# Substitutions in a minibinder directed at a YD repeat-containing protein

The target sequence comes from a YD repeat-containing protein of *Winogradskyella epiphytica*: MLDRYTATYDGNGNITQLIDEEYINGNWELYGKDVYSYDANNRIIKTEYQIWNGSAWISDGLITYTIDANGNKTLFDRNL

The starting design is a minibinder of 83 residues: DEYELLFDDAVANADNLLLVINRIIAKHPDARTVRIRVGDSELTITLPKGSDRNAITEAQAQEIVDAWKANGGAPIVLELEPD

Computed backbone of the complex, before any changes:
């Protein structure tokens, strides 16, 4: 199986989106998308996974992190 | 399985590469070997056994970024193999 990942970036150089495409019968076809959100210190606070169903991106999972006063990341919510 | 990673030259760094490669590794819990090719350079990483959180290290990610830059930003190709 051959996949291709293409990234989108914010103004700080952080990846905000990854598109996963599969090479099928001579064509690159959409498969999945990761969407990342960051706090002011460029730490990931949210990750959303999505799957292409042929016509739309459908949510396939969500992870939200809480950053405590010491900078420690704690899992807040997970819908995987 | 084989993955081709396409990065913008201006923003490629070890942290972004670490995020993407470890995302791919998480999709393959049976993987034990990751071969990384960038142009004429190749790196082989053996993943620790017995953990769903198999991952490359930050130092390994920096080594790949260095190879990527040395090869003029050629696409990074990953091959994951079970052992």
């Amino acid at each position: 199986m051959l996949d291709r990942y293409t990234a989108t970036y914010d103004g700080n150089g952080n990846i905000t989106q990854l598109i996963d495409e599969e090479y099928i019968n001579g064509n690159w076809e959409l498969y999945g998308k990761d969407v990342y959100s960051y706090d002011a210190n460029n730490r990931i606070i949210k990750t959303e996974y999505q799957i292409w169903n042929g016509s739309a991106w459908i949510s396939d999972g969500l992870i939200t992190y809480t950053i405590d006063a010491n900078g420690n990341k704690t899992l807040f919510d997970r819908n995987l | 399985d084989e993955y081709e990673l396409l990065f913008d030259d201006a923003v490629a760094n070890a942290d972004n590469l670490l995020l993407v490669i470890n995302r791919i590794i998480a999709k393959h819990p049976d993987a034990r070997t990751v071969r990384i090719r960038v142009g004429d350079s190749e790196l082989t990483i053996t993943l620790p056994k017995g953990s769903d959180r198999n991952a490359i290290t930050e130092a390994q990610a920096q080594e790949i970024v260095d190879a990527w830059k040395a090869n003029g930003g050629a696409p990074i190709v990953l091959e994951l193999e079970p052992d």

The site lies mostly on the target's strands. The binder's first strand pairs with target M1, D3 and Y5 through backbone hydrogen bonds, and the following loop passes target Y9. The binder's first helix covers a largely hydrophobic surface formed by target I15, L18, Y36 and I44, and extends to the target's acidic D20 and D34.

All structures and outcomes described here are computational predictions, not measurements. Each round makes its substitutions in the best design so far, and every substituted position belongs to the binder.

## Round 1: E to K at position 2, V to K at position 11

With K2 and K11, the predicted interface is likely better than that of the starting design. On the first strand, K2 keeps the glutamate's backbone bonds to target M1 and D3 and its contact with target L2. In the loop, V11 has no steady partner, whereas K11 rests against target Y9 and G13. Binder L6 also gains contact with target T6. The lysine's longer reach may help, although the two substitutions cannot be separated here. Both are carried forward.

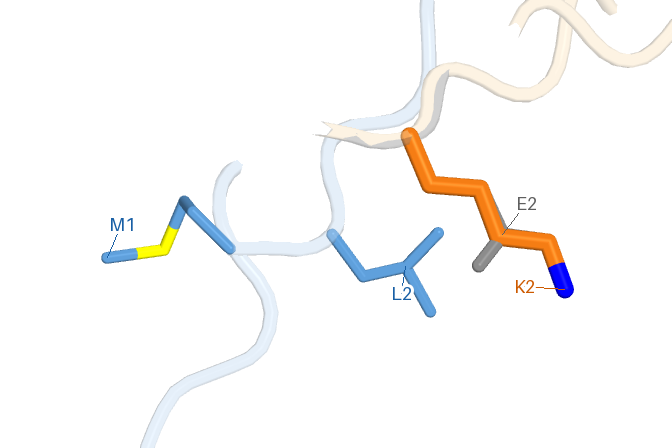
E to K at position 2 beside target M1 and L2, with the old side chain gray, the new one orange and target residues blue. Here and below, any dashes link polar atoms that lie close in one sampled model; the text follows the consensus of the predictions, so the two can differ.

## Round 2: F to Y at position 7, D to A at position 8

The Y7 and A8 variant seems, as modelled, to bind far less strongly than the best design so far. Binder D8 lies against target Y9 and forms a backbone hydrogen bond to it, while A8 only grazes target A7. Y7 loses the phenylalanine's faint contact with target Y9 and I15. The binder shifts, suggesting that this loop helps to position it. Neither substitution is kept.

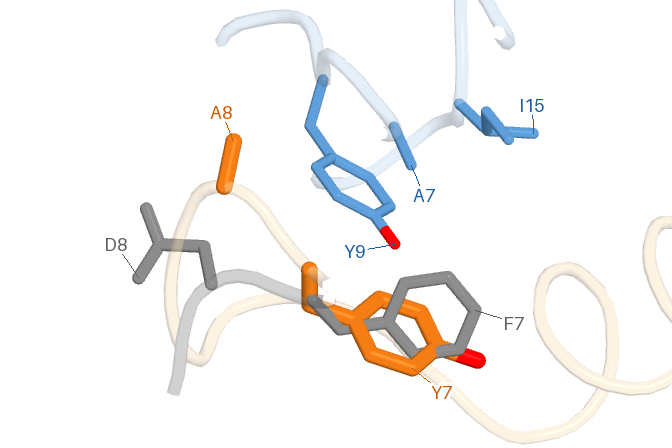
D to A at position 8 and F to Y at position 7, with target A7, Y9 and I15.

## Round 3: N to W at position 16, K to N at position 27

One would expect the W16 and N27 variant to bind far more weakly than the best design so far. In the unchanged helix, N16 hydrogen bonds to the backbone of target G13 and I15, and K27 bonds to target Y5 and forms a salt bridge with target D20. The variant cannot be placed reliably, so its contacts are unknown. Tryptophan may be too bulky, and asparagine lacks lysine's reach and charge. Both are discarded.

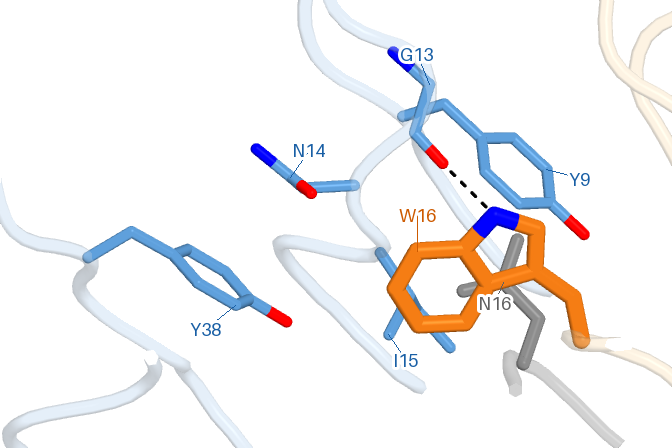
N to W at position 16, with target Y9, G13, N14, I15 and Y38.

## Round 4: F to V at position 7, R to M at position 23

The computed interface with V7 and M23 is likely far worse than that of the best design so far. Helix residue R23 forms a salt bridge with target D34 and leans on target Y49. Uncharged M23 meets target Y36 instead, V7 finds no steady contact, and the binder sits differently. Loss of the charge pair is a plausible cause, and the variant is set aside.

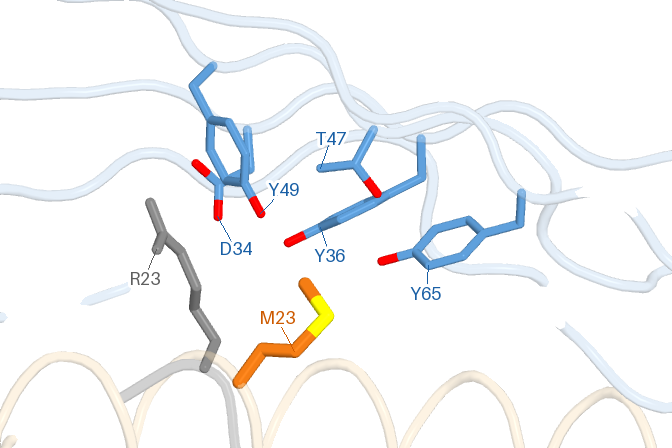
R to M at position 23, with target D34, Y36, T47, Y49 and Y65.

## Round 5: F to M at position 7, K to V at position 11

The M7 and V11 variant is predicted to bind less strongly than the best design so far. M7 merely brushes target Y9, and V11 here touches target Y9 and G13 just as the lysine does, so the local contacts explain little. Elsewhere, binder L6 leaves target T6 and binder N16 loses its bond to target I15. F7 and K11 remain.

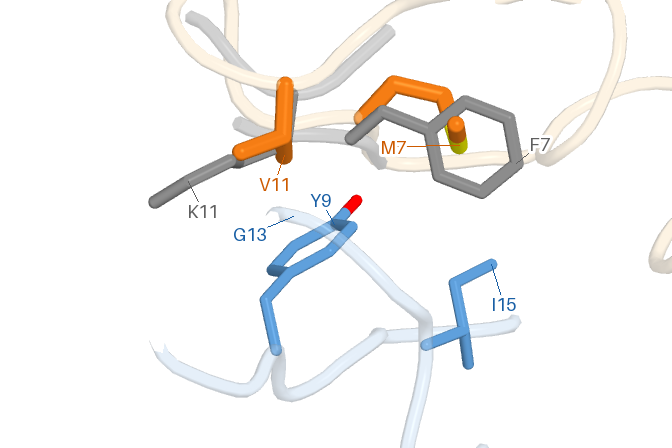
K to V at position 11 and F to M at position 7, with target Y9, G13 and I15.

## Round 6: L to T at position 6, K to D at position 11

With T6 and D11, one would expect much weaker binding than from the best design so far. Strand residue L6 pairs with the backbone of target Y5 and contacts target T6, but the threonine scarcely reaches Y5. D11 keeps target Y9 and loses G13, and binder D8 loses its bond to Y9. The shorter side chains may loosen the junction of strand and loop. Neither is retained.

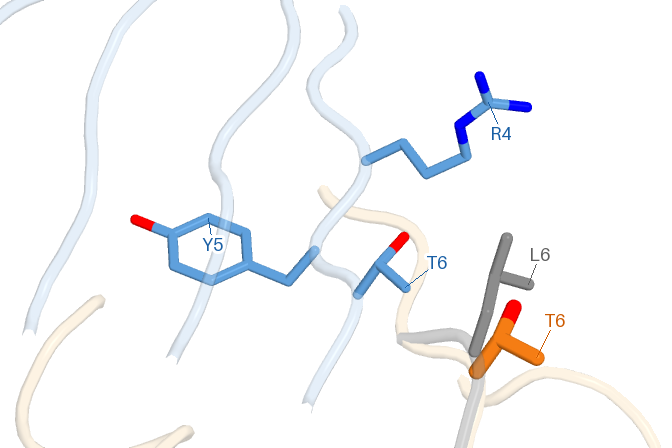
L to T at position 6, with target R4, Y5 and T6.

## Round 7: D to S at position 1, A to D at position 10

The predicted interface with S1 and D10 is likely better than that of the best design so far. Either residue at the start of the strand only skims target M1, and loop position 10 has no steady contact before or after. Binder N16 even loses its bond to target I15. The contacts do not explain the gain, but both substitutions are carried forward.

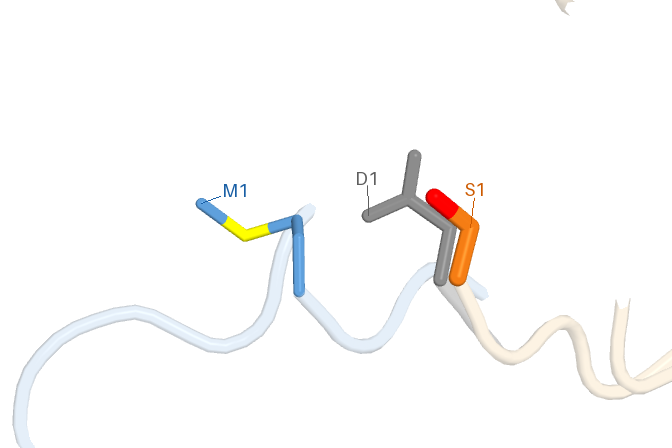
D to S at position 1, with target M1.

## Round 8: K to V at position 11, V to K at position 20

In the prediction, the V11 and K20 variant seems to bind far less strongly than the best design so far. Beforehand, K11 touches target Y9 and G13, and helix residue V20 sits against target L18. No dependable arrangement emerges afterwards. Burying a charge against leucine is probably costly, though the loop change may contribute. Both are dropped.

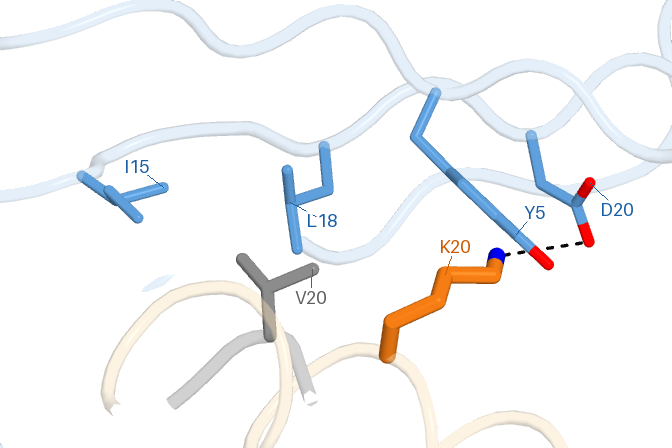
V to K at position 20, with target Y5, I15, L18 and D20.

## Round 9: Y to R at position 3, R to L at position 23

The R3 and L23 variant is expected to bind far more weakly than the best design so far. On the strand, R3 keeps the tyrosine's contacts with target D3 and Y5 and adds a salt bridge to D3. L23 gives up target D34 and Y49 for Y36, and the binder shifts so that its K27 pairs with D34. The new salt bridges apparently do not offset the losses, and the design stays unchanged.

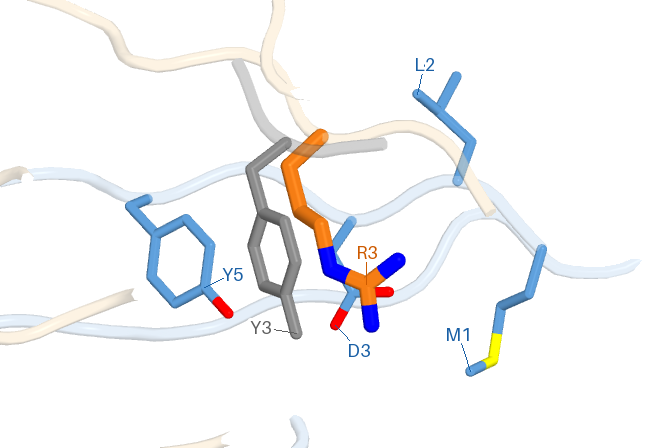
Y to R at position 3, with target M1, L2, D3 and Y5.

## Round 10: L to K at position 6, K to E at position 11

With K6 and E11, the modelled interface is likely far worse than that of the best design so far. K6 preserves the backbone bond to target Y5 but loses target T6, while E11 keeps target Y9 but loses G13. Lysine may be unwelcome near target R4, and an acid may suit position 11 poorly, consistent with round 6. Neither is kept.

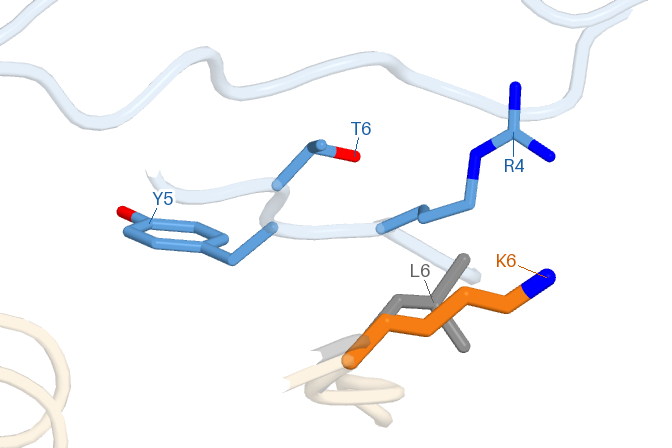
L to K at position 6, with target R4, Y5 and T6.

## Round 11: K to V at position 11, L to D at position 19

The V11 and D19 variant is predicted to bind far less strongly than the best design so far. Helix residue L19 nestles among target I15, Y36 and I44, where aspartate would have to shed water with no opposite charge to meet it. This explanation is an inference, because the variant's placement is uncertain and K11 is removed as well. Both substitutions are rejected.

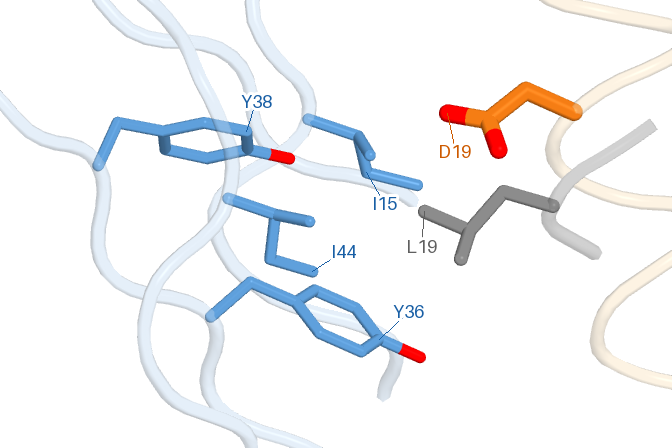
L to D at position 19, with target I15, Y36, Y38 and I44.

## Round 12: Y to F at position 3, D to Y at position 8

One would expect F3 with Y8 to bind more weakly than the best design so far. F3 still lies against target D3 and Y5 without the hydroxyl. Y8, however, loses the aspartate's hold on target Y9, and binder K11 loses target G13, although binder F7 now reaches Y9. The loop change seems the likelier cause. Neither substitution goes forward.

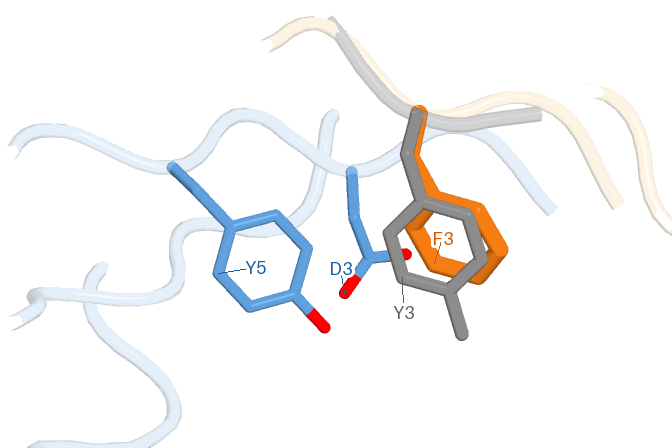
Y to F at position 3, with target D3 and Y5.

## Round 13: K to R at position 2, V to F at position 20

The computed interface with R2 and F20 is likely far worse than that of the best design so far. R2 reproduces the lysine's contacts, and F20 touches target Y5 as well as L18. Yet binder L6 loses target T6, and binder D8 loses its bond to target Y9. The large ring may disturb the fit of helix and strand. K2 and V20 stay.

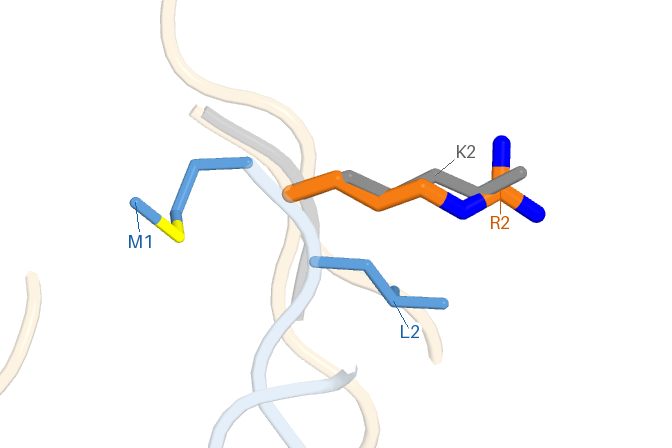
K to R at position 2, with target M1 and L2.

## Round 14: L to N at position 6, L to E at position 19

As modelled, the N6 and E19 variant seems to bind far less strongly than the best design so far. N6 keeps the strand pairing, reaches target R4 and adds a hydrogen bond to target T6. E19 retains target I15 but loses Y36 and I44, and backbone bonds to target M1 and Y9 disappear. A charge on the hydrophobic patch probably outweighs the new contacts. Both are discarded.

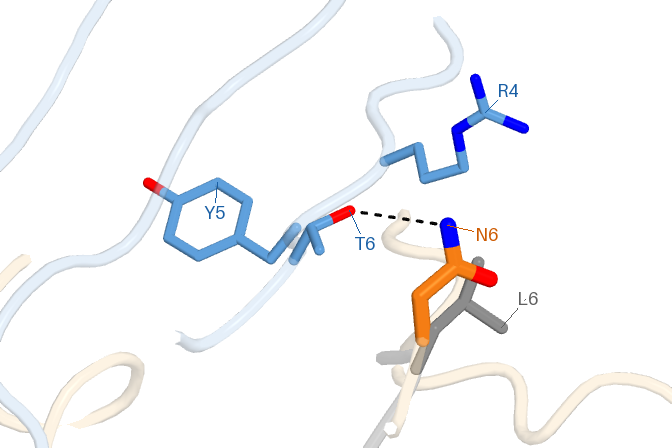
L to N at position 6, with target R4, Y5 and T6.

## Round 15: E to I at position 4, L to V at position 5

One would expect the I4 and V5 variant to bind more tightly than the best design so far. I4 keeps the backbone bonds to target D3 and Y5 and exchanges the glutamate's contact with target R4 for hydrophobic contact with target L2 and W28. V5 touches target Y5 as the leucine does, and binder L6 picks up R4. The new packing may help, as may the preference of both β-branched residues for strands. Both are carried forward.

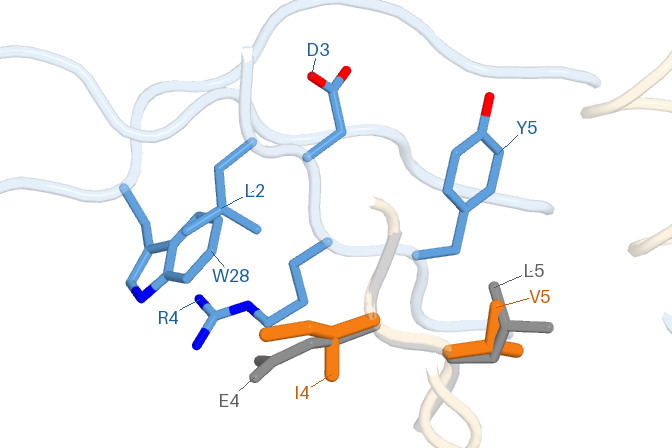
E to I at position 4 and L to V at position 5, with target L2, D3, R4, Y5 and W28.

## Round 16: D to L at position 8, R to L at position 23

With L8 and L23, the predicted interface is likely far worse than that of the best design so far. L8 loses the bond to target Y9, and L23 trades target Y49 and the D34 salt bridge for Y36. The binder shifts, and its K2 loses backbone pairing while forming a salt bridge with target D3. The replaced polar residues may help to hold the binder in register, and both remain.

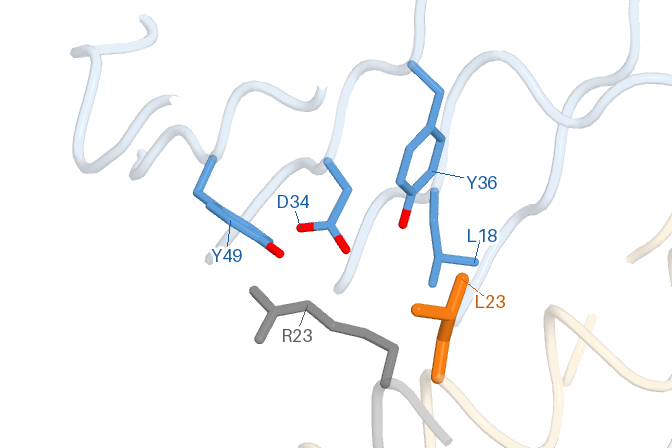
R to L at position 23, with target L18, D34, Y36 and Y49.

## Round 17: K to V at position 11, L to D at position 19

Now combined with I4 and V5, the V11 and D19 pair is predicted to bind far less strongly than the best design so far. D19 loses target Y36 and I44 and hardly meets I15, while V11 keeps only target Y9. Binder V5, L6 and D8 also lose interactions. The revised strand apparently cannot compensate, and the pair is not kept.

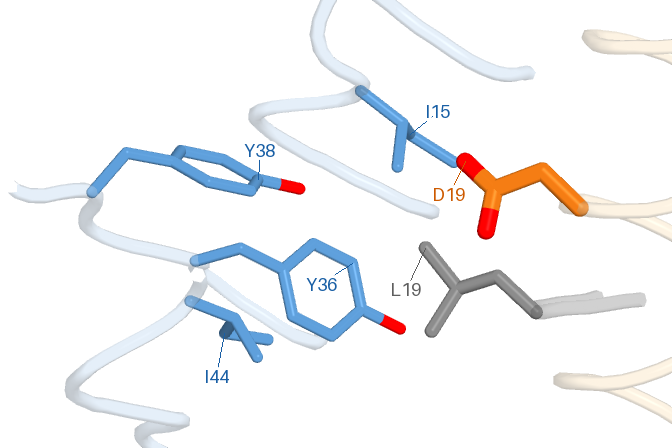
L to D at position 19, with target I15, Y36, Y38 and I44.

## The final design and what the target favors

The best design overall comes from round 15 and carries S1, K2, I4, V5, D10 and K11. Its interface is predicted with confidence and ranks far above that of the starting design.

Its sequence is: SKYIVLFDDDKANADNLLLVINRIIAKHPDARTVRIRVGDSELTITLPKGSDRNAITEAQAQEIVDAWKANGGAPIVLELEPD

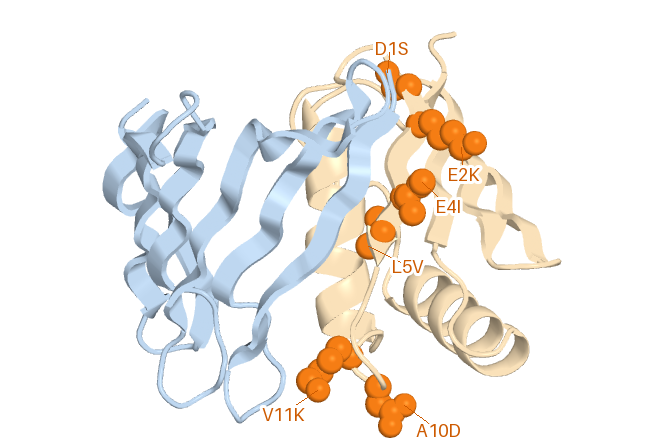
The whole final complex, with the target pale blue, the binder pale orange and side chains that differ from the start as orange spheres.

Because substitutions come in pairs, preferences at single positions remain inferences. The predictions favor a binder strand whose positions 2, 4 and 6 pair with the backbone of target M1, D3 and Y5. Its preferred side chains are largely nonpolar: Y3 and V5 against target Y5, I4 toward target L2 and W28, and L6 beside target T6. In the loop, they favor binder D8 and K11 around target Y9 and G13. Variants that replace D8 or put an acid at position 11 all fare worse.

On the binder helix, the predictions favor a compact hydrogen-bonding N16 at target G13, an aliphatic L19 among target I15, Y36 and I44, and a small nonpolar V20 against target L18. Long basic side chains, R23 and K27, complete the interface by meeting target D34 and D20. The results argue against bulky rings at positions 16 and 20, an acid at 19, lysine at 20, and loss of positive charge at 23 or 27, even when a variant gains new contacts elsewhere.